Side-chain replacements in a nanobody directed at an Erysipelothrix YbaK domain protein

The target is a YbaK/aminoacyl-tRNA synthetase-associated domain-containing protein from Erysipelothrix. The site spans a strand and neighboring loops, with nonpolar side chains, exposed backbone and several basic residues. The binder is a 119-residue nanobody, numbered sequentially rather than by an antibody scheme. All structures and binding outcomes are computed, and none has been tested experimentally.

Target sequence: MKNQYGQQITDLLHELNIEYREDHHEPIFSVEVEIPELPGPQIKYLLVKPKKTEHEFYLILAHDEKHPDLKDLQAQLGTKRLTFPTSEEMSELIGVEFGSLTAASVIADKNHEITVIVDEAINRDDTIGIHPNDNSITYTIAFKDLERYLDHLGYTPRYIPLLDKE

Starting binder sequence: EVQLLESGGGLVQPGGSLRLSCAASGRTSGIKRMAWFRQAPGKERELVSEIIWGDDIDYADSVKGRFTISRDNSKNTLYLQMNSLKPEDTAVYYCNAISYSRPVRNEYWGQGTLVTVSS

Modelled complex:
């Protein structure tokens, strides 16, 4: 399922003069779909929330191979136990039930309920891949340009060392 | 695609025990969370227990001390040991899995297995 705010993502990249490499690939509908090799480090996005809370979400950026220790993160954030939102909660927050979730998706977070968490292990001088509005297209941008995108939308990432449970 | 198949439900008297199983098949390497949910007639579906990254376990308050979640990695099977069952535990129990790979998140549900606790 496509990000329903994807055109807004692309328009904002253009407004901010963010250069990007555009790669086309088979549509990604599930984790089982193989995608072509893309440039730069492979970063994943995990959306979590404290147990029994509403309107409080954390979007975690981490290297694809890392399994962030959520109990350690909970302690660093001072929250109740972190868990994954349901598909219904995700749909209400950012309009996706499954499919493409990227840091650019915060454009859909109208009530600013998301806090962006970036693993300190991520090299901020490198690139990151995002989806604009189509799960068959990946934009590769400088990480610093993602920071400009987020800042424009009113998001200041928190840089936190994430322990790997692996 | 991940497929989840529950088994082990049935009729049991109060105070009895049941063990539910959920066999996972397909591309299971991306699974980051597995869980048991239940839905009693006329009520919203509720989380019973979950296991994140294979070892971060939590329980609903109503089942703590009576239910135990576990996983057998060699069989890709999630279990729920239910002891000291009460009539209020009567529900359809669903297995749930969440998988992540960038940028894709998917959620999978089993068909459910009925647990009835009645004298």

In the starting model, CDR3 extends across target I28 to V31, the strand around K44, and F84. CDR2 faces target H67, L70 and R81, while CDR1 lies near target E32 and H67. Replacements always refer to the binder, and each mutant is compared with its parent, the best design up to that point.

The D58→I/R102→K/P103→N mutant is predicted to lose much of its affinity. Binder D58 forms salt bridges with target K51 and R81, which isoleucine can only touch. In CDR3, K102 lacks the arginine's salt bridge to target D64, while N103 adds hydrogen bonds to target L101 and H131. Lost charge pairing may outweigh those additions, although the three effects cannot be separated. The starting design remains the parent.

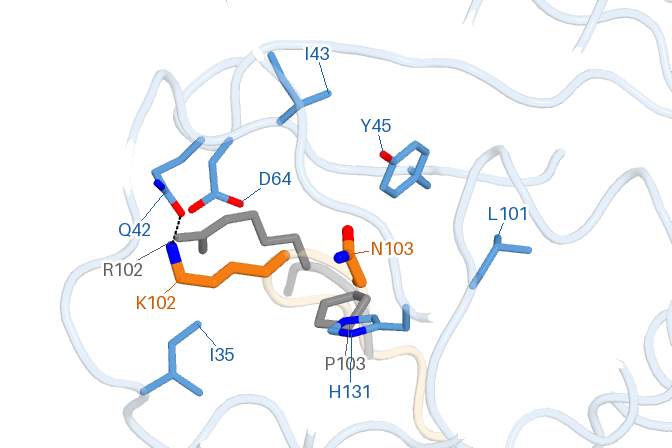
P103→N and R102→K near target Q42, D64, L101 and H131, with old side chains in gray, new ones in orange and target residues in blue. The close-ups each come from a single predicted structure, whose polar contacts are dashed; the text follows the consensus of the predictions, so the two can differ.

With R102→N alone, the binder is expected to hold the target more tightly. The asparagine gives up the salt bridge to target D64 but hydrogen-bonds to the backbone of target I43 and still touches K44. Removing a positive charge beside that lysine may help, though the contacts do not clearly explain the gain. This mutant becomes the parent.

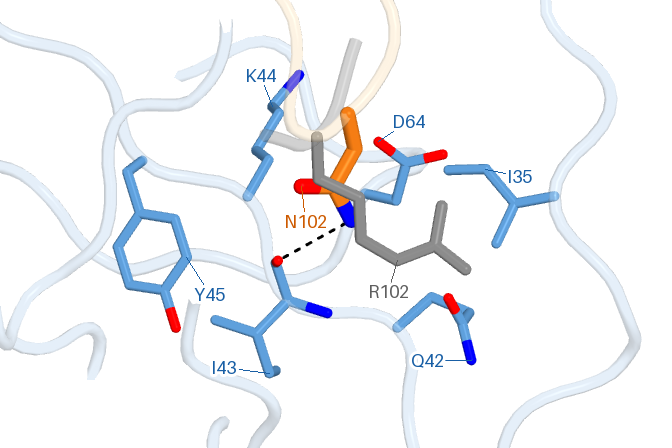
R102→N beside target Q42, I43, K44 and D64.

Relative to this parent, G30→A/S101→R/P103→F is predicted to favor complex formation. Binder A30 gains a contact with target V31. Where S101 only touches that valine, R101 hydrogen-bonds to the backbone of target V31 and V33 and reaches I35. F103 keeps the proline's backbone bond to target L101 and lies against target I28, Y45, T102 and H131. The larger side chains plausibly cover this surface more fully, and all three replacements are carried forward.

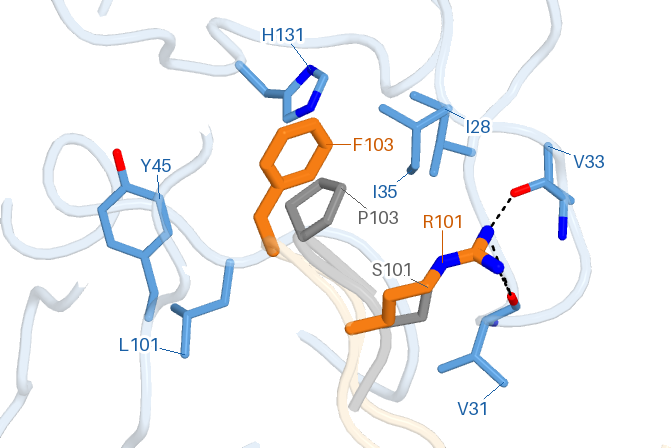
P103→F and S101→R among target I28, V31, V33, Y45 and H131.

The binder with K32→E/S99→A/N102→Y should, by prediction, bind more avidly than its parent. Binder K32 scarcely reaches target H67, whereas the glutamate hydrogen-bonds to it, pairs with target K44 and contacts L46 and F84. A99 retains the serine's contact with target V31. Y102 trades a hydrogen bond to target Q42 for contact with I35 and a backbone bond to Y45. Removing another positive charge near target K44 may contribute, but no single replacement can be credited. This mutant is the new parent.

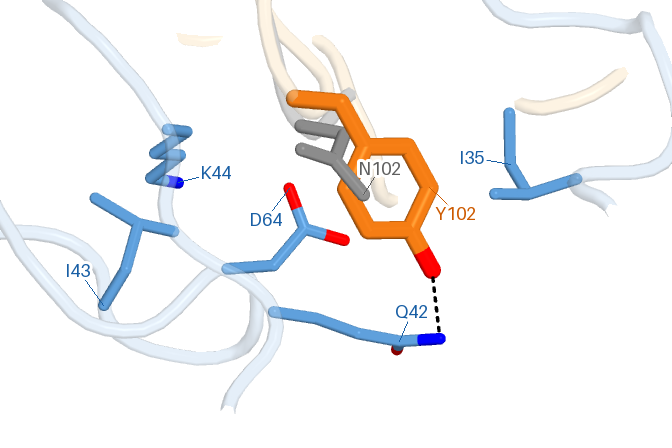
N102→Y near target I35, Q42, K44 and D64.

The W53→N mutant keeps about the same predicted affinity. The CDR2 tryptophan contacts target H67 and K165 and hydrogen-bonds to the K165 backbone. Asparagine still touches that lysine and bonds to the target P68 backbone instead, so the large ring appears dispensable. The parent is retained.

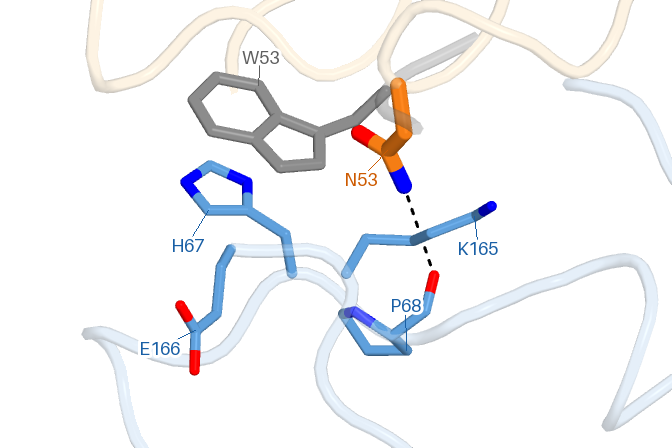
W53→N near target H67, P68 and K165.

Once D56→T/F103→L/Y108→F is introduced, the modelled binding is looser. Threonine loses both the salt bridge and the backbone hydrogen bond that binder D56 makes with target R81. L103 no longer reaches target I28 or N135 and loses the backbone bond to L101. Binder residue 108 is marginal to the interface in either form, making the other two replacements the likelier causes. None is kept.

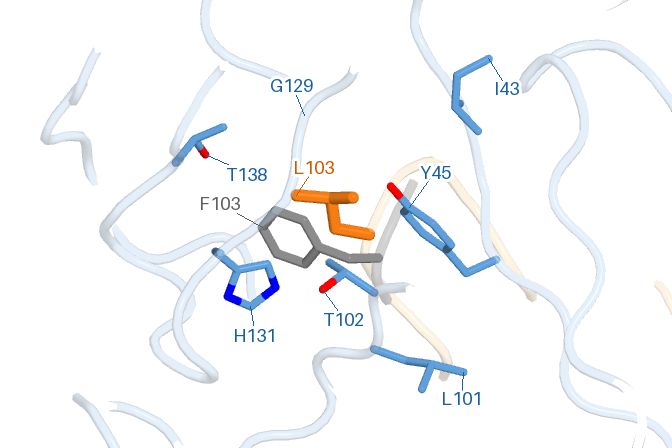
F103→L among target Y45, L101, T102 and H131.

Compared with the parent, I52→A/W53→F/N106→T appears to disfavor the computed complex. Binder I52 rests against target L70 and F84, and alanine is too short to reach either. F53 stays beside target H67 and K165 without the tryptophan's hydrogen bond, and T106 keeps the backbone bond to target V31 but not to F29. Because position 53 tolerates asparagine, the lost nonpolar contact at 52 is a reasonable suspect. The parent stands.

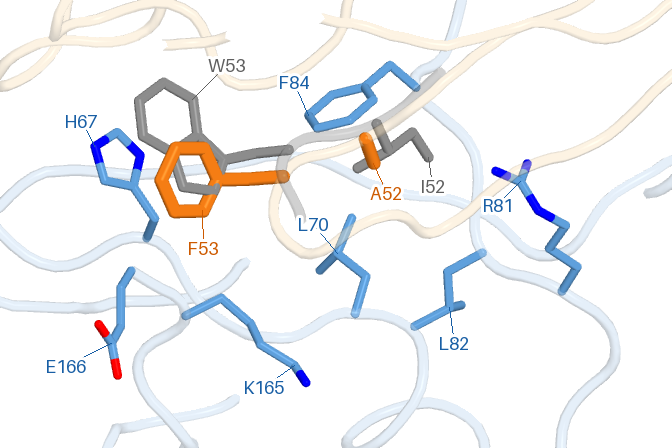
W53→F and I52→A near target H67, L70, F84 and K165.

The binder with D56→R/Y100→E/R101→K is expected to bind far less avidly. R56 puts a positive charge beside target R81, turning a salt bridge into a likely repulsion. Binder Y100 covers target Y45, L46 and F84 and bonds to the L47 backbone, whereas glutamate touches only L46, a poor use of a charge. K101 keeps only a contact with target V31. Several interactions weaken together, and the mutant is discarded.

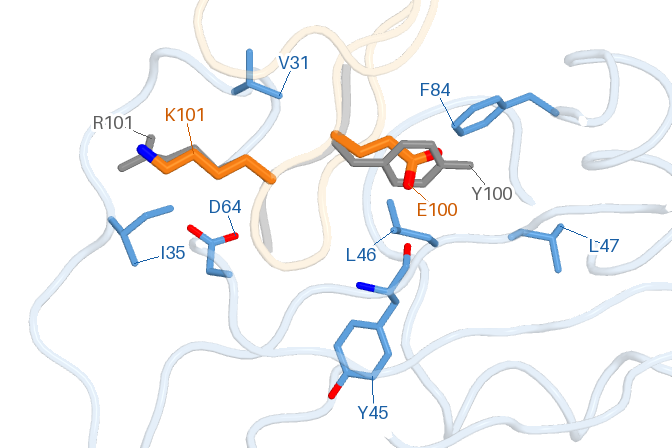
Y100→E and R101→K near target V31, Y45, L46, D64 and F84.

The N106→Q mutant shows essentially unchanged predicted affinity. The longer CDR3 amide keeps the hydrogen bond to the target V31 backbone and exchanges the one to F29 for contact with S30. The exchange appears neutral, and N106 is retained.

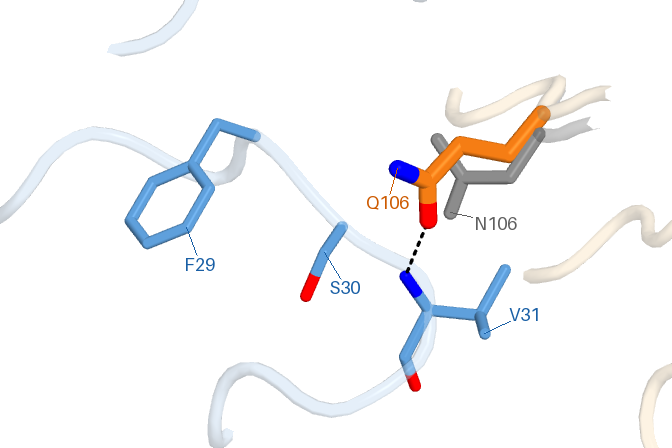
N106→Q beside target F29, S30 and V31.

With E50→V, the binder is predicted to hold the target more loosely. Binder E50 forms a salt bridge with target R81 and a hydrogen bond with T83, while valine makes no stable contact. Binder D56 also loses its backbone bond to R81. This single replacement suggests that the glutamate helps anchor CDR2, and it stays in the parent.

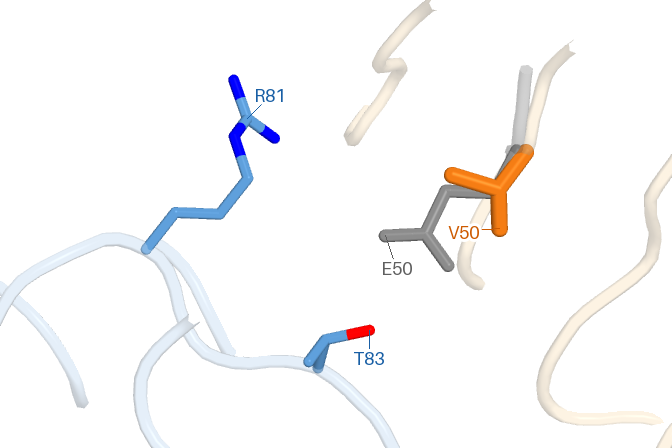
E50→V facing target R81 and T83.

Relative to the parent, E32→L/W53→L/I57→T leaves predicted complex formation largely unaffected. Binder L32 loses the salt bridge to target K44 and the hydrogen bond to H67, yet still contacts L46, H67 and F84. L53 remains against target H67 and K165, and binder residue 57 only grazes target R81 before and after. Filling the space at position 32 may therefore matter more than carrying a negative charge. The parent is unchanged.

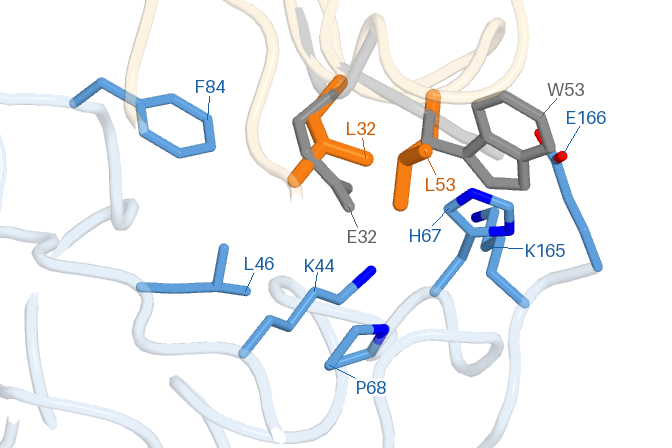
E32→L and W53→L near target K44, L46, H67, F84 and K165.

The binder with D56→T/Y100→W/R105→K is computed to bind less avidly. T56 again forfeits the salt bridge to target R81. W100 preserves the aromatic contacts and moves its hydrogen bond from the backbone of target L47 to that of Y45. K105 still touches target M90 but loses the arginine's bonds to P85 and G99. The polar losses at 56 and 105 offer the simplest explanation, and the mutant is set aside.

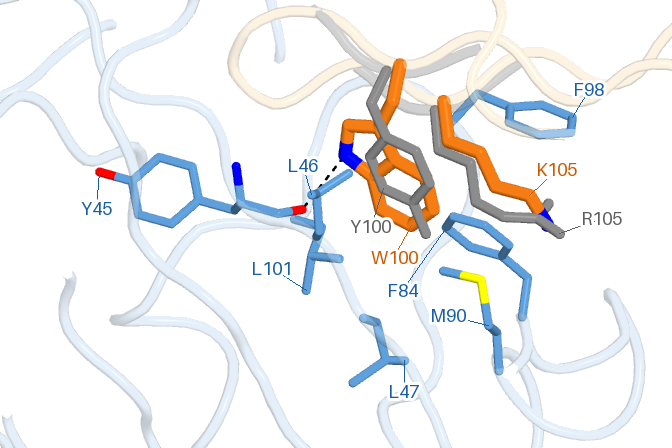
Y100→W and R105→K near target Y45, L46, F84, M90 and F98.

The G26→V/E50→Q/W53→F mutant loses predicted affinity. Binder residue 26 hardly meets target E32 in either form, and F53 again contacts target H67 and K165 without a hydrogen bond. Q50 keeps the bond to target T83 but cannot form the salt bridge with R81. Together with E50→V, this points to a need for the charge at 50, and the parent is kept.

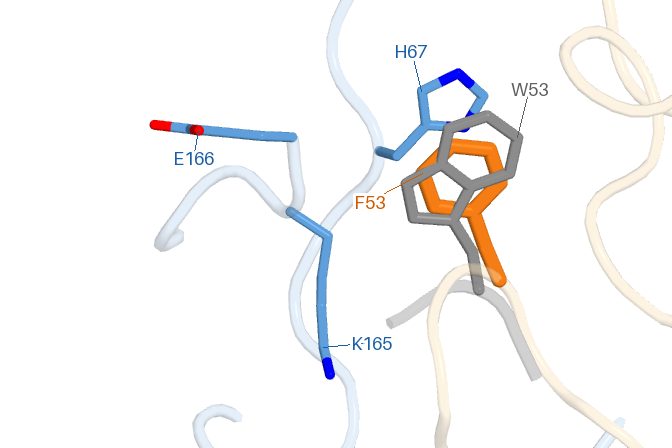
W53→F beside target H67, K165 and E166.

Once I52→W/Y102→T/Y108→L is introduced, the binder is expected to attach more loosely. W52 retains the contacts with target L70 and F84 and extends to T83, but binder E50 loses its bond to T83 and D56 its backbone bond to R81. T102 preserves the tyrosine's backbone bonds, and L108 loses only marginal contacts. The bulky tryptophan may disturb its acidic neighbors, although this is not isolated. The replacements are dropped.

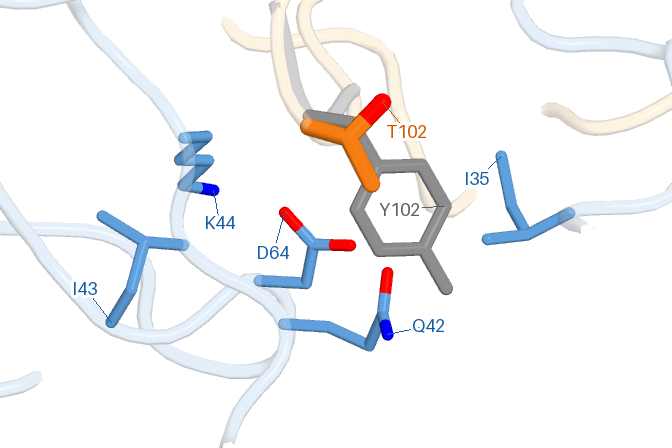
Y102→T near target I35, Q42 and D64.

Compared with the parent, E50→T/D56→E/R101→I is predicted to disfavor complex formation strongly. T50 makes no lasting contact with target R81 or T83. E56 preserves the salt bridge to R81 but not the backbone bond. I101 touches only target I28, abandoning the arginine's bonds to V31, V33 and D64. Simultaneous losses in CDR2 and CDR3 may account for the size of the drop, and the parent remains.

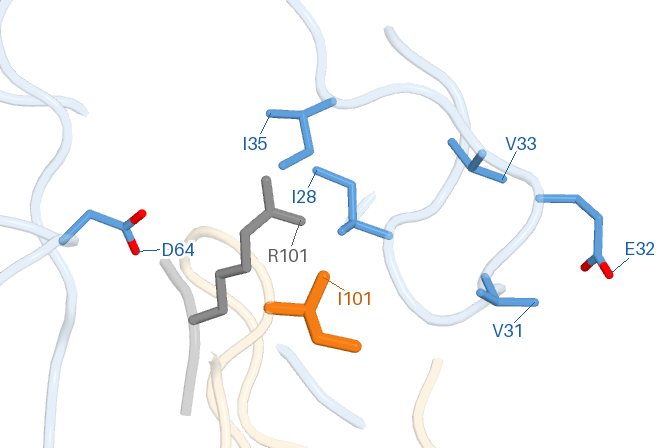
R101→I near target I28, V31, V33 and D64.

The binder with R33→M/W53→G/N106→G is predicted to bind about as avidly as its parent. Methionine replaces the arginine's contact with target F84. G53 only brushes target K165, and G106 loses the bonds to the target F29 and V31 backbone. The side chains at 53 and 106 thus seem to contribute little despite their contacts. The mutant is not adopted.

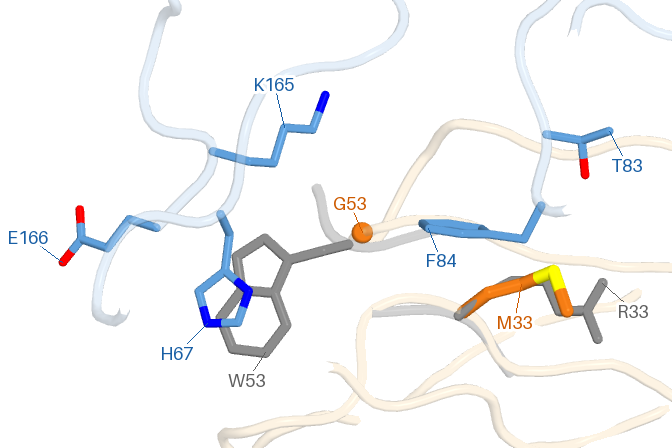
W53→G and R33→M near target H67, F84 and K165.

The V104→I mutant retains its computed affinity. Isoleucine keeps the valine's contacts with target I28, F29 and S30 and adds V31 and G99, while binder R101 loses its salt bridge to target D64. The extra bulk fits without a net benefit, so V104 stays.

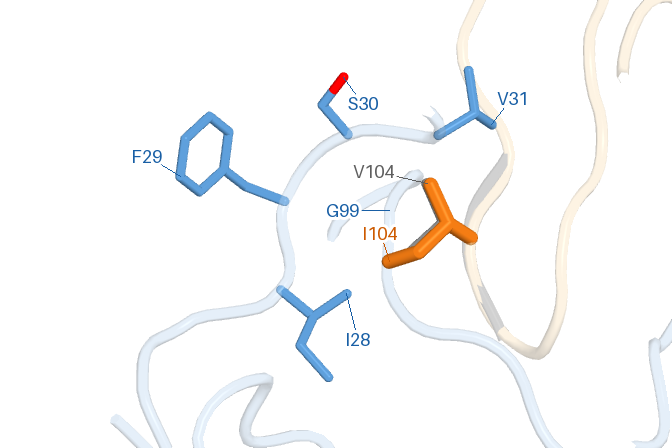
V104→I against target I28, F29, S30, V31 and G99.

With E32→F/R101→K/F103→H, the binder is expected to bind much as before. Binder F32, like leucine, contacts target L46, H67 and F84 without the glutamate's polar bonds. K101 lies along target V31 and I35 but lacks the arginine's hydrogen bonds and salt bridge. H103 loses target I28 and N135, keeps the L101 backbone bond and gains a bond to H131. Lysine at 101 is tolerated here, so it probably does not alone explain the drop with D56→R/Y100→E/R101→K. The parent is retained.

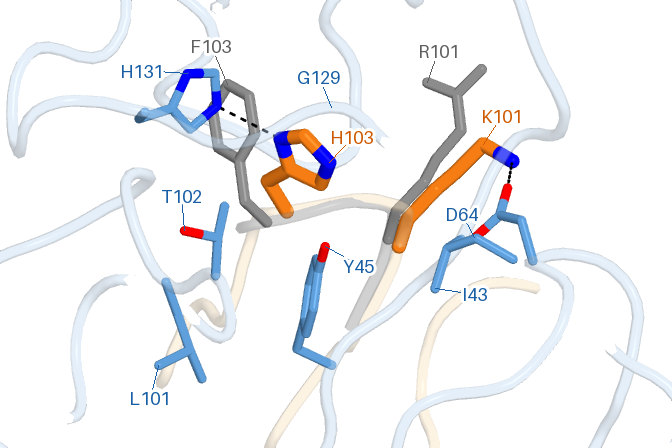
F103→H and R101→K near target Y45, D64, L101 and H131.

The best design overall is therefore the parent established by K32→E/S99→A/N102→Y. It differs from the start by G30→A/K32→E/S99→A/S101→R/R102→Y/P103→F and is predicted to bind far better, with a confidently modelled interface.

Final binder sequence: EVQLLESGGGLVQPGGSLRLSCAASGRTSAIERMAWFRQAPGKERELVSEIIWGDDIDYADSVKGRFTISRDNSKNTLYLQMNSLKPEDTAVYYCNAIAYRYFVRNEYWGQGTLVTVSS

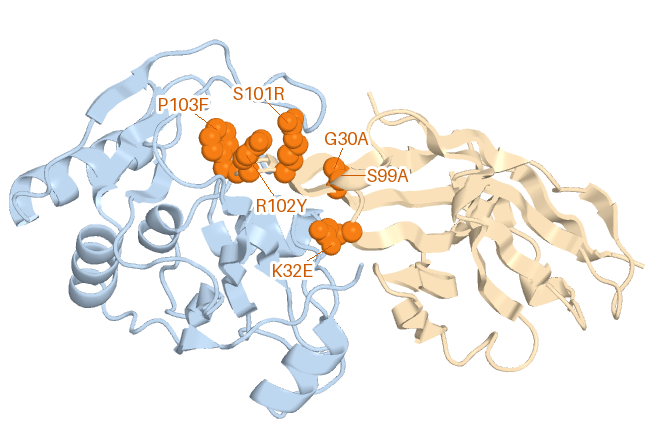
The final complex, with the target in pale blue, the binder in pale orange and side chains that differ from the start as orange spheres.

For this target, the predictions favor acidic binder residues around target R81. The evidence is most direct for E50, while support for D56 and D58 comes from combined replacements. They also favor a medium-sized nonpolar residue at binder position 52 against target L70 and F84, and an aromatic at 100 over target Y45, L46 and F84. Elsewhere in CDR3, the preferred pattern is a long basic side chain at 101, an uncharged residue at 102, an aromatic ring at 103 near target H131, and arginine at 105, though only position 102 is tested alone. Binder position 32 accepts glutamate, leucine or phenylalanine, 104 accepts valine or isoleucine, and 53 and 106 are permissive. The changes to avoid are neutralizing or reversing the charges facing target R81, returning positive charge to the vicinity of target K44, and making binder residue 52 much smaller or larger.